Editing a minibinder against a Kingella surface-adhesin E family protein

The starting design is a 67-residue helical minibinder that lays its third helix across strands and loops of the target, a surface-adhesin E family protein from Kingella. All structures here are computed, so every effect on binding is a prediction rather than a measurement.

Target: MKKLSVLLCLLGLSGTGWAESLIIIGITNDGVLYGDLSSRTPNRAWFVYNYTKPQKLPFNPRKFYTQVKFYVEINCSTRQLAILTSISYSRSGRVIDNQTPQYPQLSYVTPGTWGEDMYQFVCHSYPQ

Starting binder: MIDFDKFSREELADALNYYIKNPGKRVPDILKALHDAARKRVGAEGTPEMVLLYLEIHKIYFEILEQ

Here is the predicted structure of the unmutated complex.
């Protein structure tokens, strides 16, 4: 549709907020998980999790976050995922934690978990 | 050996915070077990809290290996 072409032109200069590139891939009692279509490759994508209420950082209880962004690598053959980068944001949008592990490790995806939602998003194209 | 696979996410966080507060108590074999349990949990239950917890455990485990 021509709407997509116009949006792409605008994104080329701003690099921001093409909200239509984020799609809901999971809903839980405490938040919503999104996959980012614009970053999706055959084995990687950015994901965003938005909480309805602030959460304490598990290793620093004086800091609170409401949003986490993850860059995730998926091995589609083995059903494994690894976290390449994690960025946590406060309610005001400040970065309160940012980690890029030196040695990303794969872990097996269990059916019926958020890992399955991320796996399907990268490996089986969402929606079908 | 402690079976961290049976710990709740809250208990894994308590274990991590113990080693943050007591860096002189860190033992490579115990941290390896904690790290391995947390890594598996990222794929098994996958919540933002579990990812953040795992990444901090990962950081301190590899820090002790480089000493």
């Amino acid at each position: 549709m021509k709407k997509l072409s116009v949006l792409l032109c605008l994104l080329g200069l701003s690099g921001t907020g093409w909200a239509e590139s984020l799609i809901i891939i999971g809903i839980t009692n405490d938040g919503v998980l999104y996959g980012d279509l614009s970053s999706r490759t055959p084995n990687r994508a950015w994901f965003v999790y938005n909480y309805t209420k602030p959460q304490k950082l598990p290793f620093n209880p004086r800091k609170f976050y409401t949003q986490v962004k993850f860059y995730v690598e998926i091995n589609c053959s083995t059903r494994q995922l690894a976290i390449l980068t994690s960025i946590s944001y406060s309610r005001s949008g400040r970065v309160i934690d940012n980690q890029t592990p030196q040695y990303p490790q794969l872990s097996y995806v269990t059916p019926g978990t958020w890992g399955e939602d991320m796996y399907q998003f990268v490996c089986h194209s969402y929606p079908q | 050996m402690i079976d961290f696979d049976k710990f709740s996410r809250e208990e894994l966080a308590d274990a991590l915070n113990y080693y943050i507060k007591n860096p002189g108590k860190r033992v490579p074999d115990i941290l390896k077990a904690l790290h391995d349990a947390a890594r598996k949990r990222v794929g098994a239950e996958g919540t933002p809290e579990m990812v953040l917890l795992y990444l901090e455990i990962h950081k301190i485990y590899f820090e002790i290996l480089e000493q």

On binder helix 3, P48 nestles among target Y49, Y51, V68, F70 and W114, while V51, L52 and L55 extend the hydrophobic face. Helix 2 and the following loop hydrogen-bond to target L106, S107, T110 and W114, and helix 1 reaches target P58.

Following E45→V and E66→M in trial 1, the binder is predicted to bind about as strongly as before. Both glutamates only graze the target. V45 gains a backbone hydrogen bond to target W114 and M66 rests on target Y103, but binder H35 leaves target Q105, possibly offsetting the gains. Neither edit is kept.

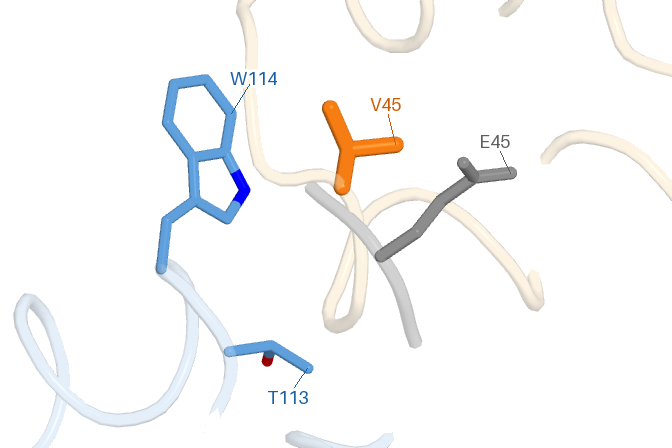
E45→V beside target T113 and W114, with the old side chain gray, the new one orange and target residues blue. The close-ups each come from a single predicted structure, whose polar contacts are dashed; the description keeps to bonds found in a majority of the models.

Here's the takeaway for trial 2, G43→D with E45→Q: predicted binding deteriorates sharply, and no reliable bound arrangement emerges. Binder G43 normally hydrogen-bonds through its backbone to target S107 and T110. Such a close approach may leave little room for aspartate, though Q45 could contribute.

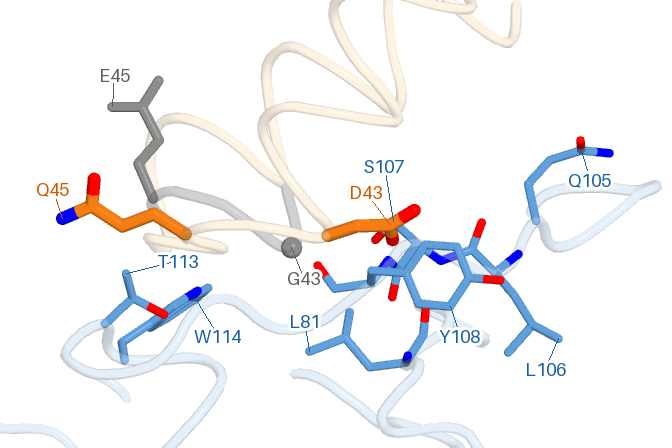
G43→D and E45→Q overlaid on the earlier pose, near target L81, S107, T113 and W114.

Judged against the best design so far, still the starting one, trial 3's H35→N and R39→F confer diminished predicted binding. Position 35 trades packing for a hydrogen bond with target Q105. F39 lies against target Q105 and L106 but cannot supply arginine's hydrogen bond to the L106 backbone. Binder E56 also nears target D97, so charge repulsion may add to the cost.

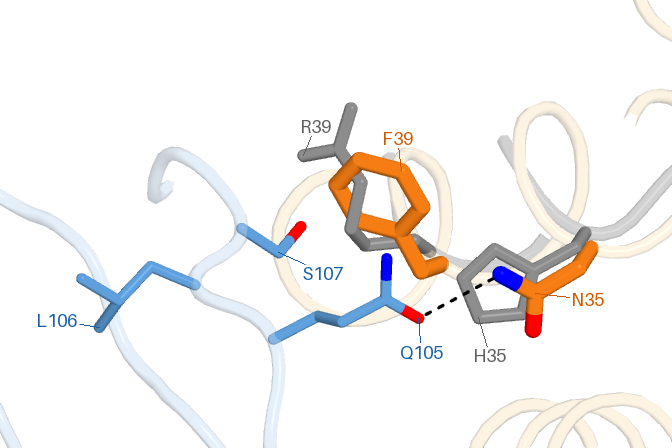
R39→F and H35→N beside target Q105, L106 and S107.

Following R39→K and P48→F in trial 4, the binder is expected to bind far more weakly, with no dependable placement. Compact proline fits the target's aromatic pocket, which phenylalanine may overfill. Lysine keeps the charge at 39 but may miss arginine's bond to target L106.

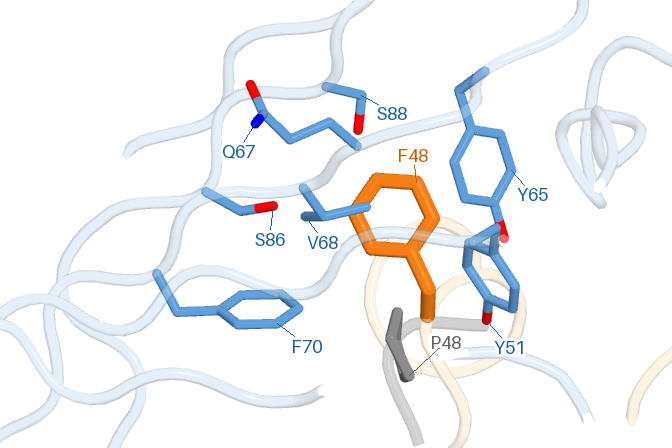
P48→F overlaid on the earlier pose, among target Y51, Y65, V68 and F70.

For trial 5, L16→R with L55→I, the takeaway is that predicted binding deteriorates greatly, leaving the pose uncertain. L16 only brushes target F59, whereas L55 sits against target I83, Q99 and P101. Isoleucine branches nearer the backbone and may fit poorly, but the new arginine could also be responsible.

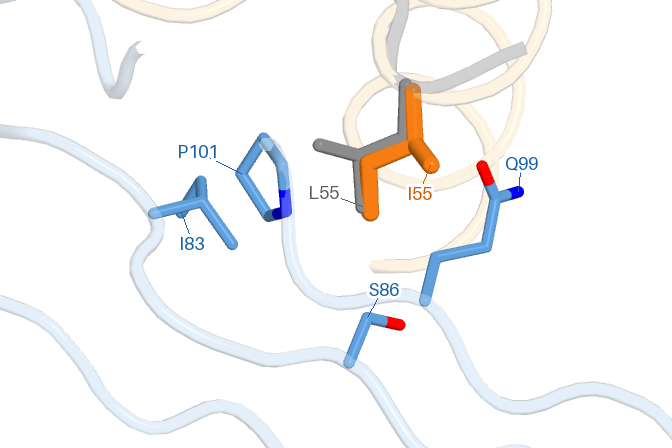
L55→I overlaid on the earlier pose, near target I83, S86, Q99 and P101.

Against the best design so far, trial 6's L53→D and L55→W give greatly diminished predicted binding and no convincing complex. L53 lies at the edge of target P58, where a carboxylate seems a poor match, and tryptophan may be too large for the space beside target I83 and P101.

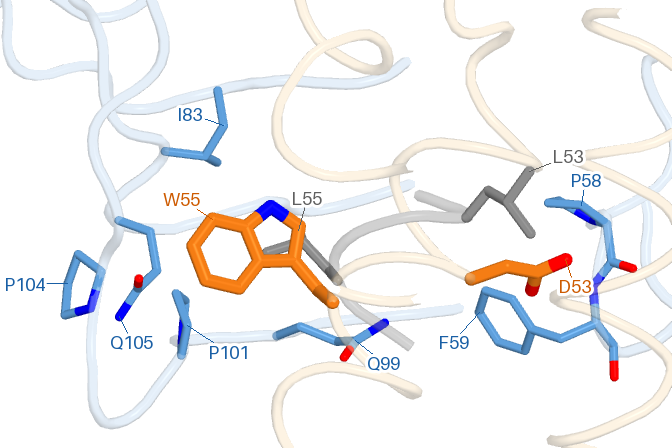
L55→W and L53→D overlaid on the earlier pose, near target P58, F59, I83 and P101.

After N17→E and L55→N in trial 7, modelled binding is far weaker and the new contacts cannot be trusted. Glutamate cannot donate the hydrogen bond N17 makes to the target P58 backbone. Asparagine at 55 would put a polar amide against target I83, probably sacrificing hydrophobic packing.

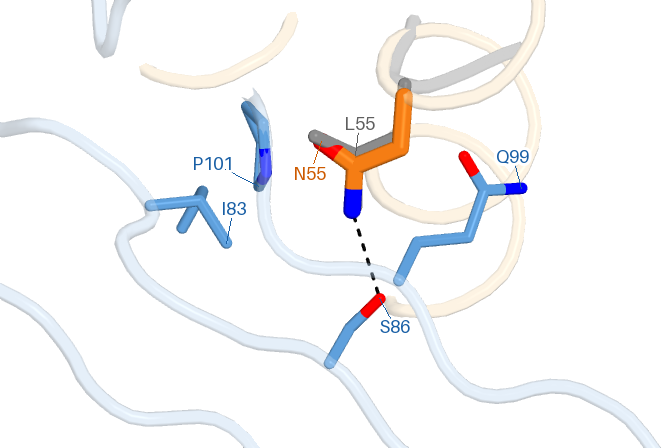
L55→N with target I83, S86, Q99 and P101.

Trial 8 pairs A13→R with L52→N, and predicted binding deteriorates severely, without a settled pose. A13 hardly reaches target P58, but L52 fills the space between target P58, Y65 and V68. Losing that nonpolar contact is the likelier cause.

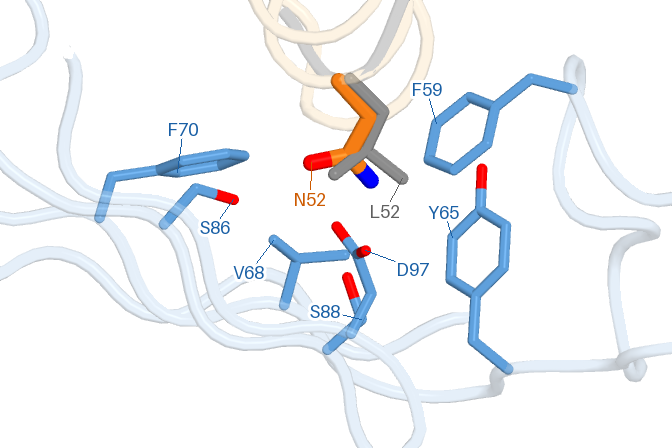
L52→N overlaid on the earlier pose, near target F59, Y65, V68 and F70.

Judged against the best design so far, trial 9's N17→R and H58→N confer improved predicted binding. R17 keeps the bond to the target P58 backbone, and its longer chain also lies along target F59 and P61. N58 exchanges histidine's packing against target P101 and Y103 for a hydrogen bond to the Y103 backbone, while binder Y54 and F62 pick up target Q105. Either edit could explain the gain, and both carry forward.

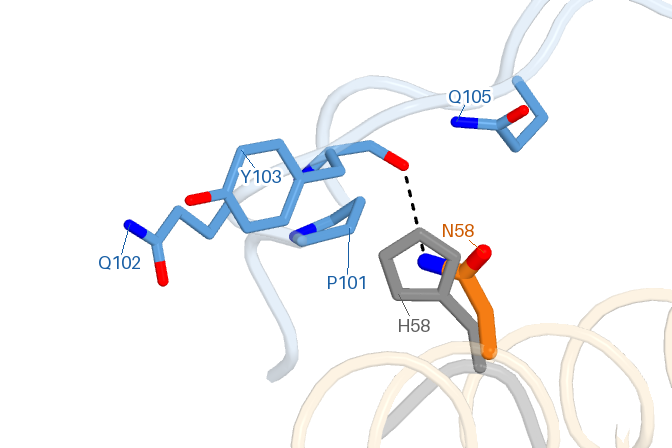
H58→N beside target P101, Q102, Y103 and Q105.

Following H35→V and I57→F in trial 10, this updated binder is predicted to bind more weakly. V35 gives up histidine's contact with target Q105, and position 57 makes no lasting contact either way. Binder Y54 and N58 also lose their bonds to the target backbone, suggesting a looser hold on that loop.

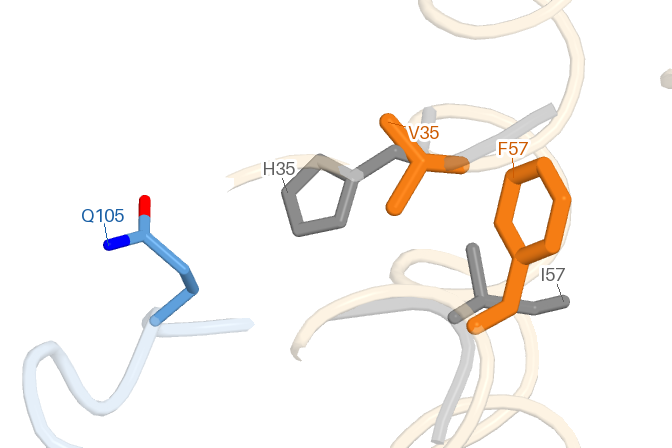
H35→V and I57→F with target Q105.

Here's the takeaway for trial 11, P48→I with F62→S: predicted binding deteriorates sharply. I48 touches all of proline's partners plus target Y65, yet binder V51 comes off target F70, hinting at a disturbed fit. S62 also abandons the ring's contacts with target Y103 and Q105, so either edit could be costly.

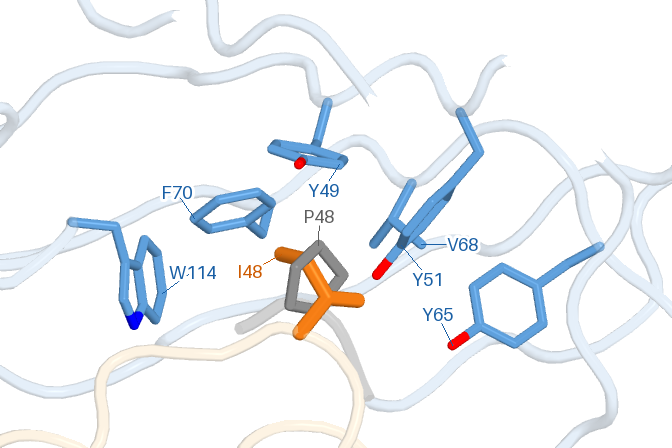
P48→I among target Y49, Y51, Y65, V68, F70 and W114.

Compared with the best design so far, trial 12's P48→K and L52→Q bring much weaker predicted binding and no credible placement. Both original residues occupy hydrophobic surroundings near target V68. Burying a charge and an amide there would probably strip away their water with little compensation.

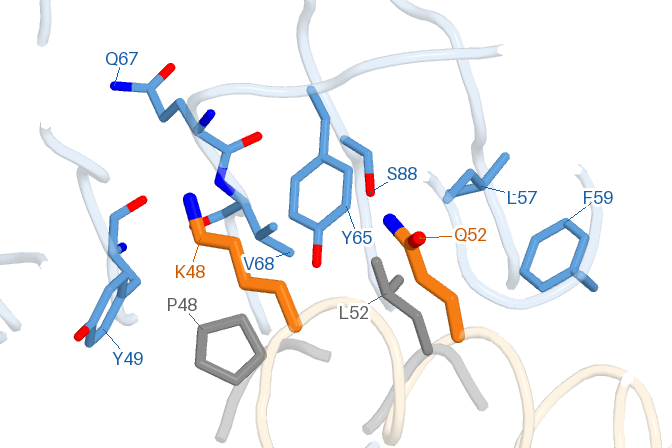
L52→Q and P48→K overlaid on the earlier pose, near target Y49, F59, Y65 and V68.

With E56→A and F62→L in trial 13, the binder is expected to bind far more weakly. A56 still touches target F59 but loses glutamate's hydrogen bond to target Q99. L62 only skims target Y103, where phenylalanine covers both Y103 and Q105, so hydrophobicity alone may not suffice there.

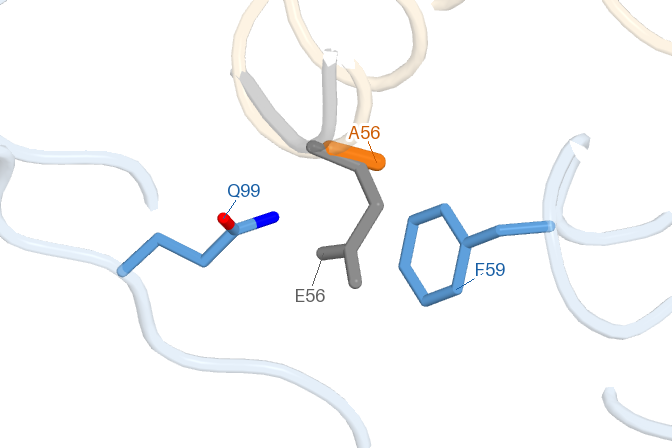
E56→A beside target F59 and Q99.

For trial 14, R17→K with L55→V, the upshot is that predicted binding deteriorates. K17 retains target F59 but loses target P61 and the bond to the P58 backbone. V55 keeps leucine's partners, target I83, Q99 and P101, although its shorter side chain may fill the space less well.

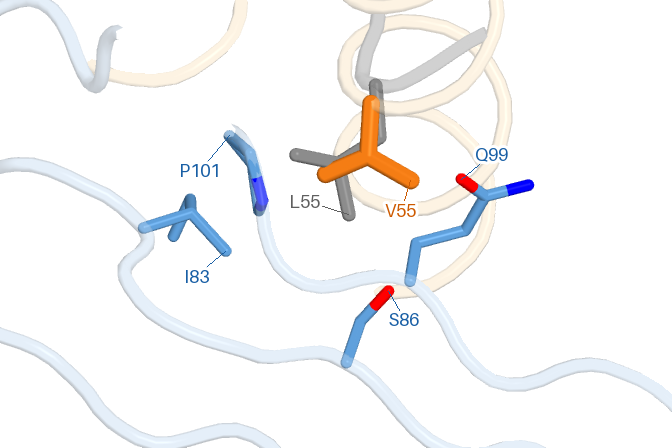
L55→V beside target I83, S86, Q99 and P101.

Judged against the best design so far, trial 15's M50→I and I64→S confer improved predicted binding. Neither position steadily touches the target, before or after. Binder R39 and K40 gain backbone hydrogen bonds to target S107, while binder R17 loses its bond to target P58 and its contact with F59. The effect may be indirect, and the contacts don't clearly explain it. Both edits carry forward.

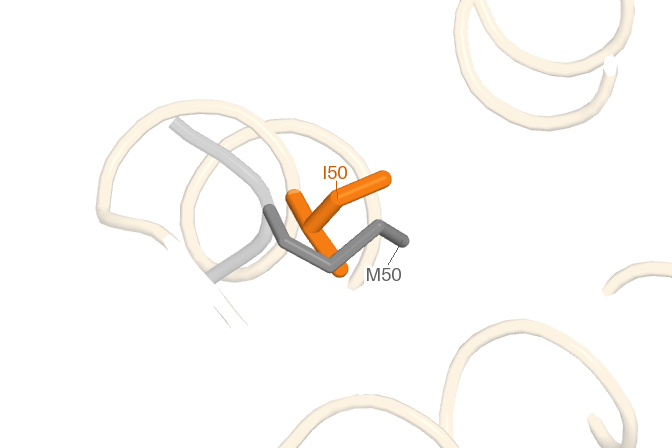
M50→I, with no target residue near enough to draw.

Following L52→F and N58→K in trial 16, predicted binding is far weaker. F52 keeps target P58 but trades Y65 for F59 and D97, suggesting that the ring cannot sit where leucine does. K58 retains the bond to the target Y103 backbone and adds target P101 and Q105, while binder R39 loses its packing against target L106, and binder K40 its bond to S107.

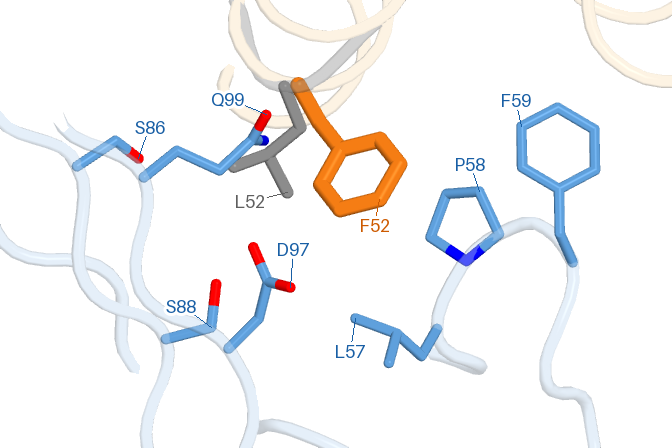
L52→F near target P58, F59, D97 and Q99.

The takeaway for trial 17, G43→A with E45→L, is that predicted binding deteriorates. A43 gains contacts with target L81, V109 and G115 but loses glycine's backbone bonds to target S107 and T110. L45 adds a backbone bond to target W114 where glutamate only grazes T113. Even a methyl group may shift this loop unfavorably, although the edits cannot be separated.

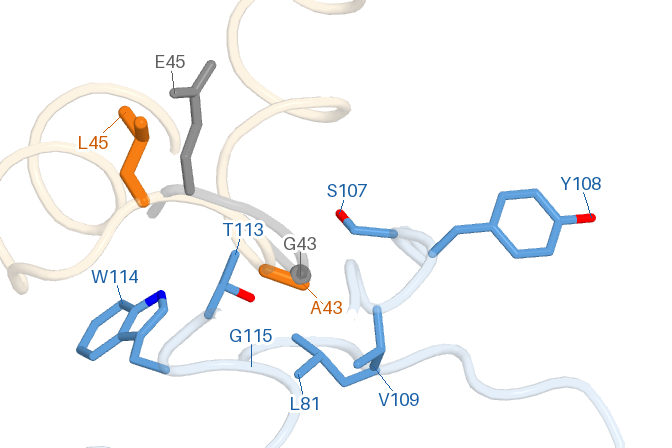
G43→A and E45→L near target L81, S107, V109, W114 and G115.

The best design overall comes from trial 15 and carries N17→R, M50→I, H58→N and I64→S. It is predicted to bind far better than the start, with a confidently modelled interface.

Final binder: MIDFDKFSREELADALRYYIKNPGKRVPDILKALHDAARKRVGAEGTPEIVLLYLEINKIYFESLEQ

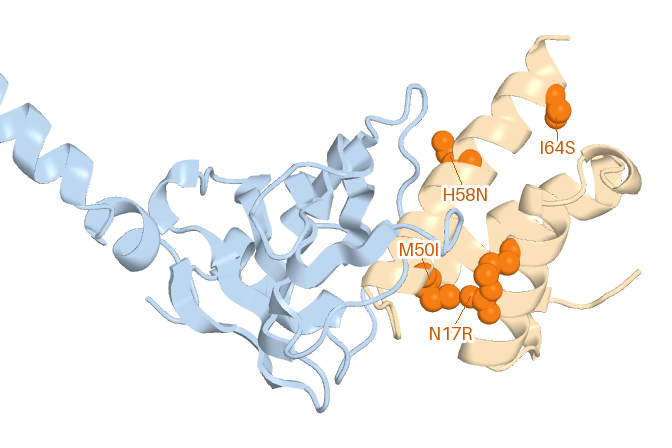
The final complex, with the target pale blue, the binder pale orange and side chains that differ from the start as orange spheres.

Because every trial changes two residues, preferences at single positions remain inferences. The predictions favor a closely fitted nonpolar face on binder helix 3: compact P48 in the target's aromatic pocket, V51 against target F70, I83 and W114, and leucines at 52 and 55. Farther along, they favor a small polar N58 bonding to the target Y103 backbone, with aromatic F62 against that tyrosine.

They also favor binder H35 and R39 along target Q105 to S107, glycine at 43 for close backbone hydrogen bonding, and arginine at 17 beside target P58, with I50 and S64 as a pair away from the interface. The changes they disfavor are charge, polarity, extra bulk or altered branching on the binder's 48, 52 and 55 patch, a side chain at 43, and loss of the ring at 62.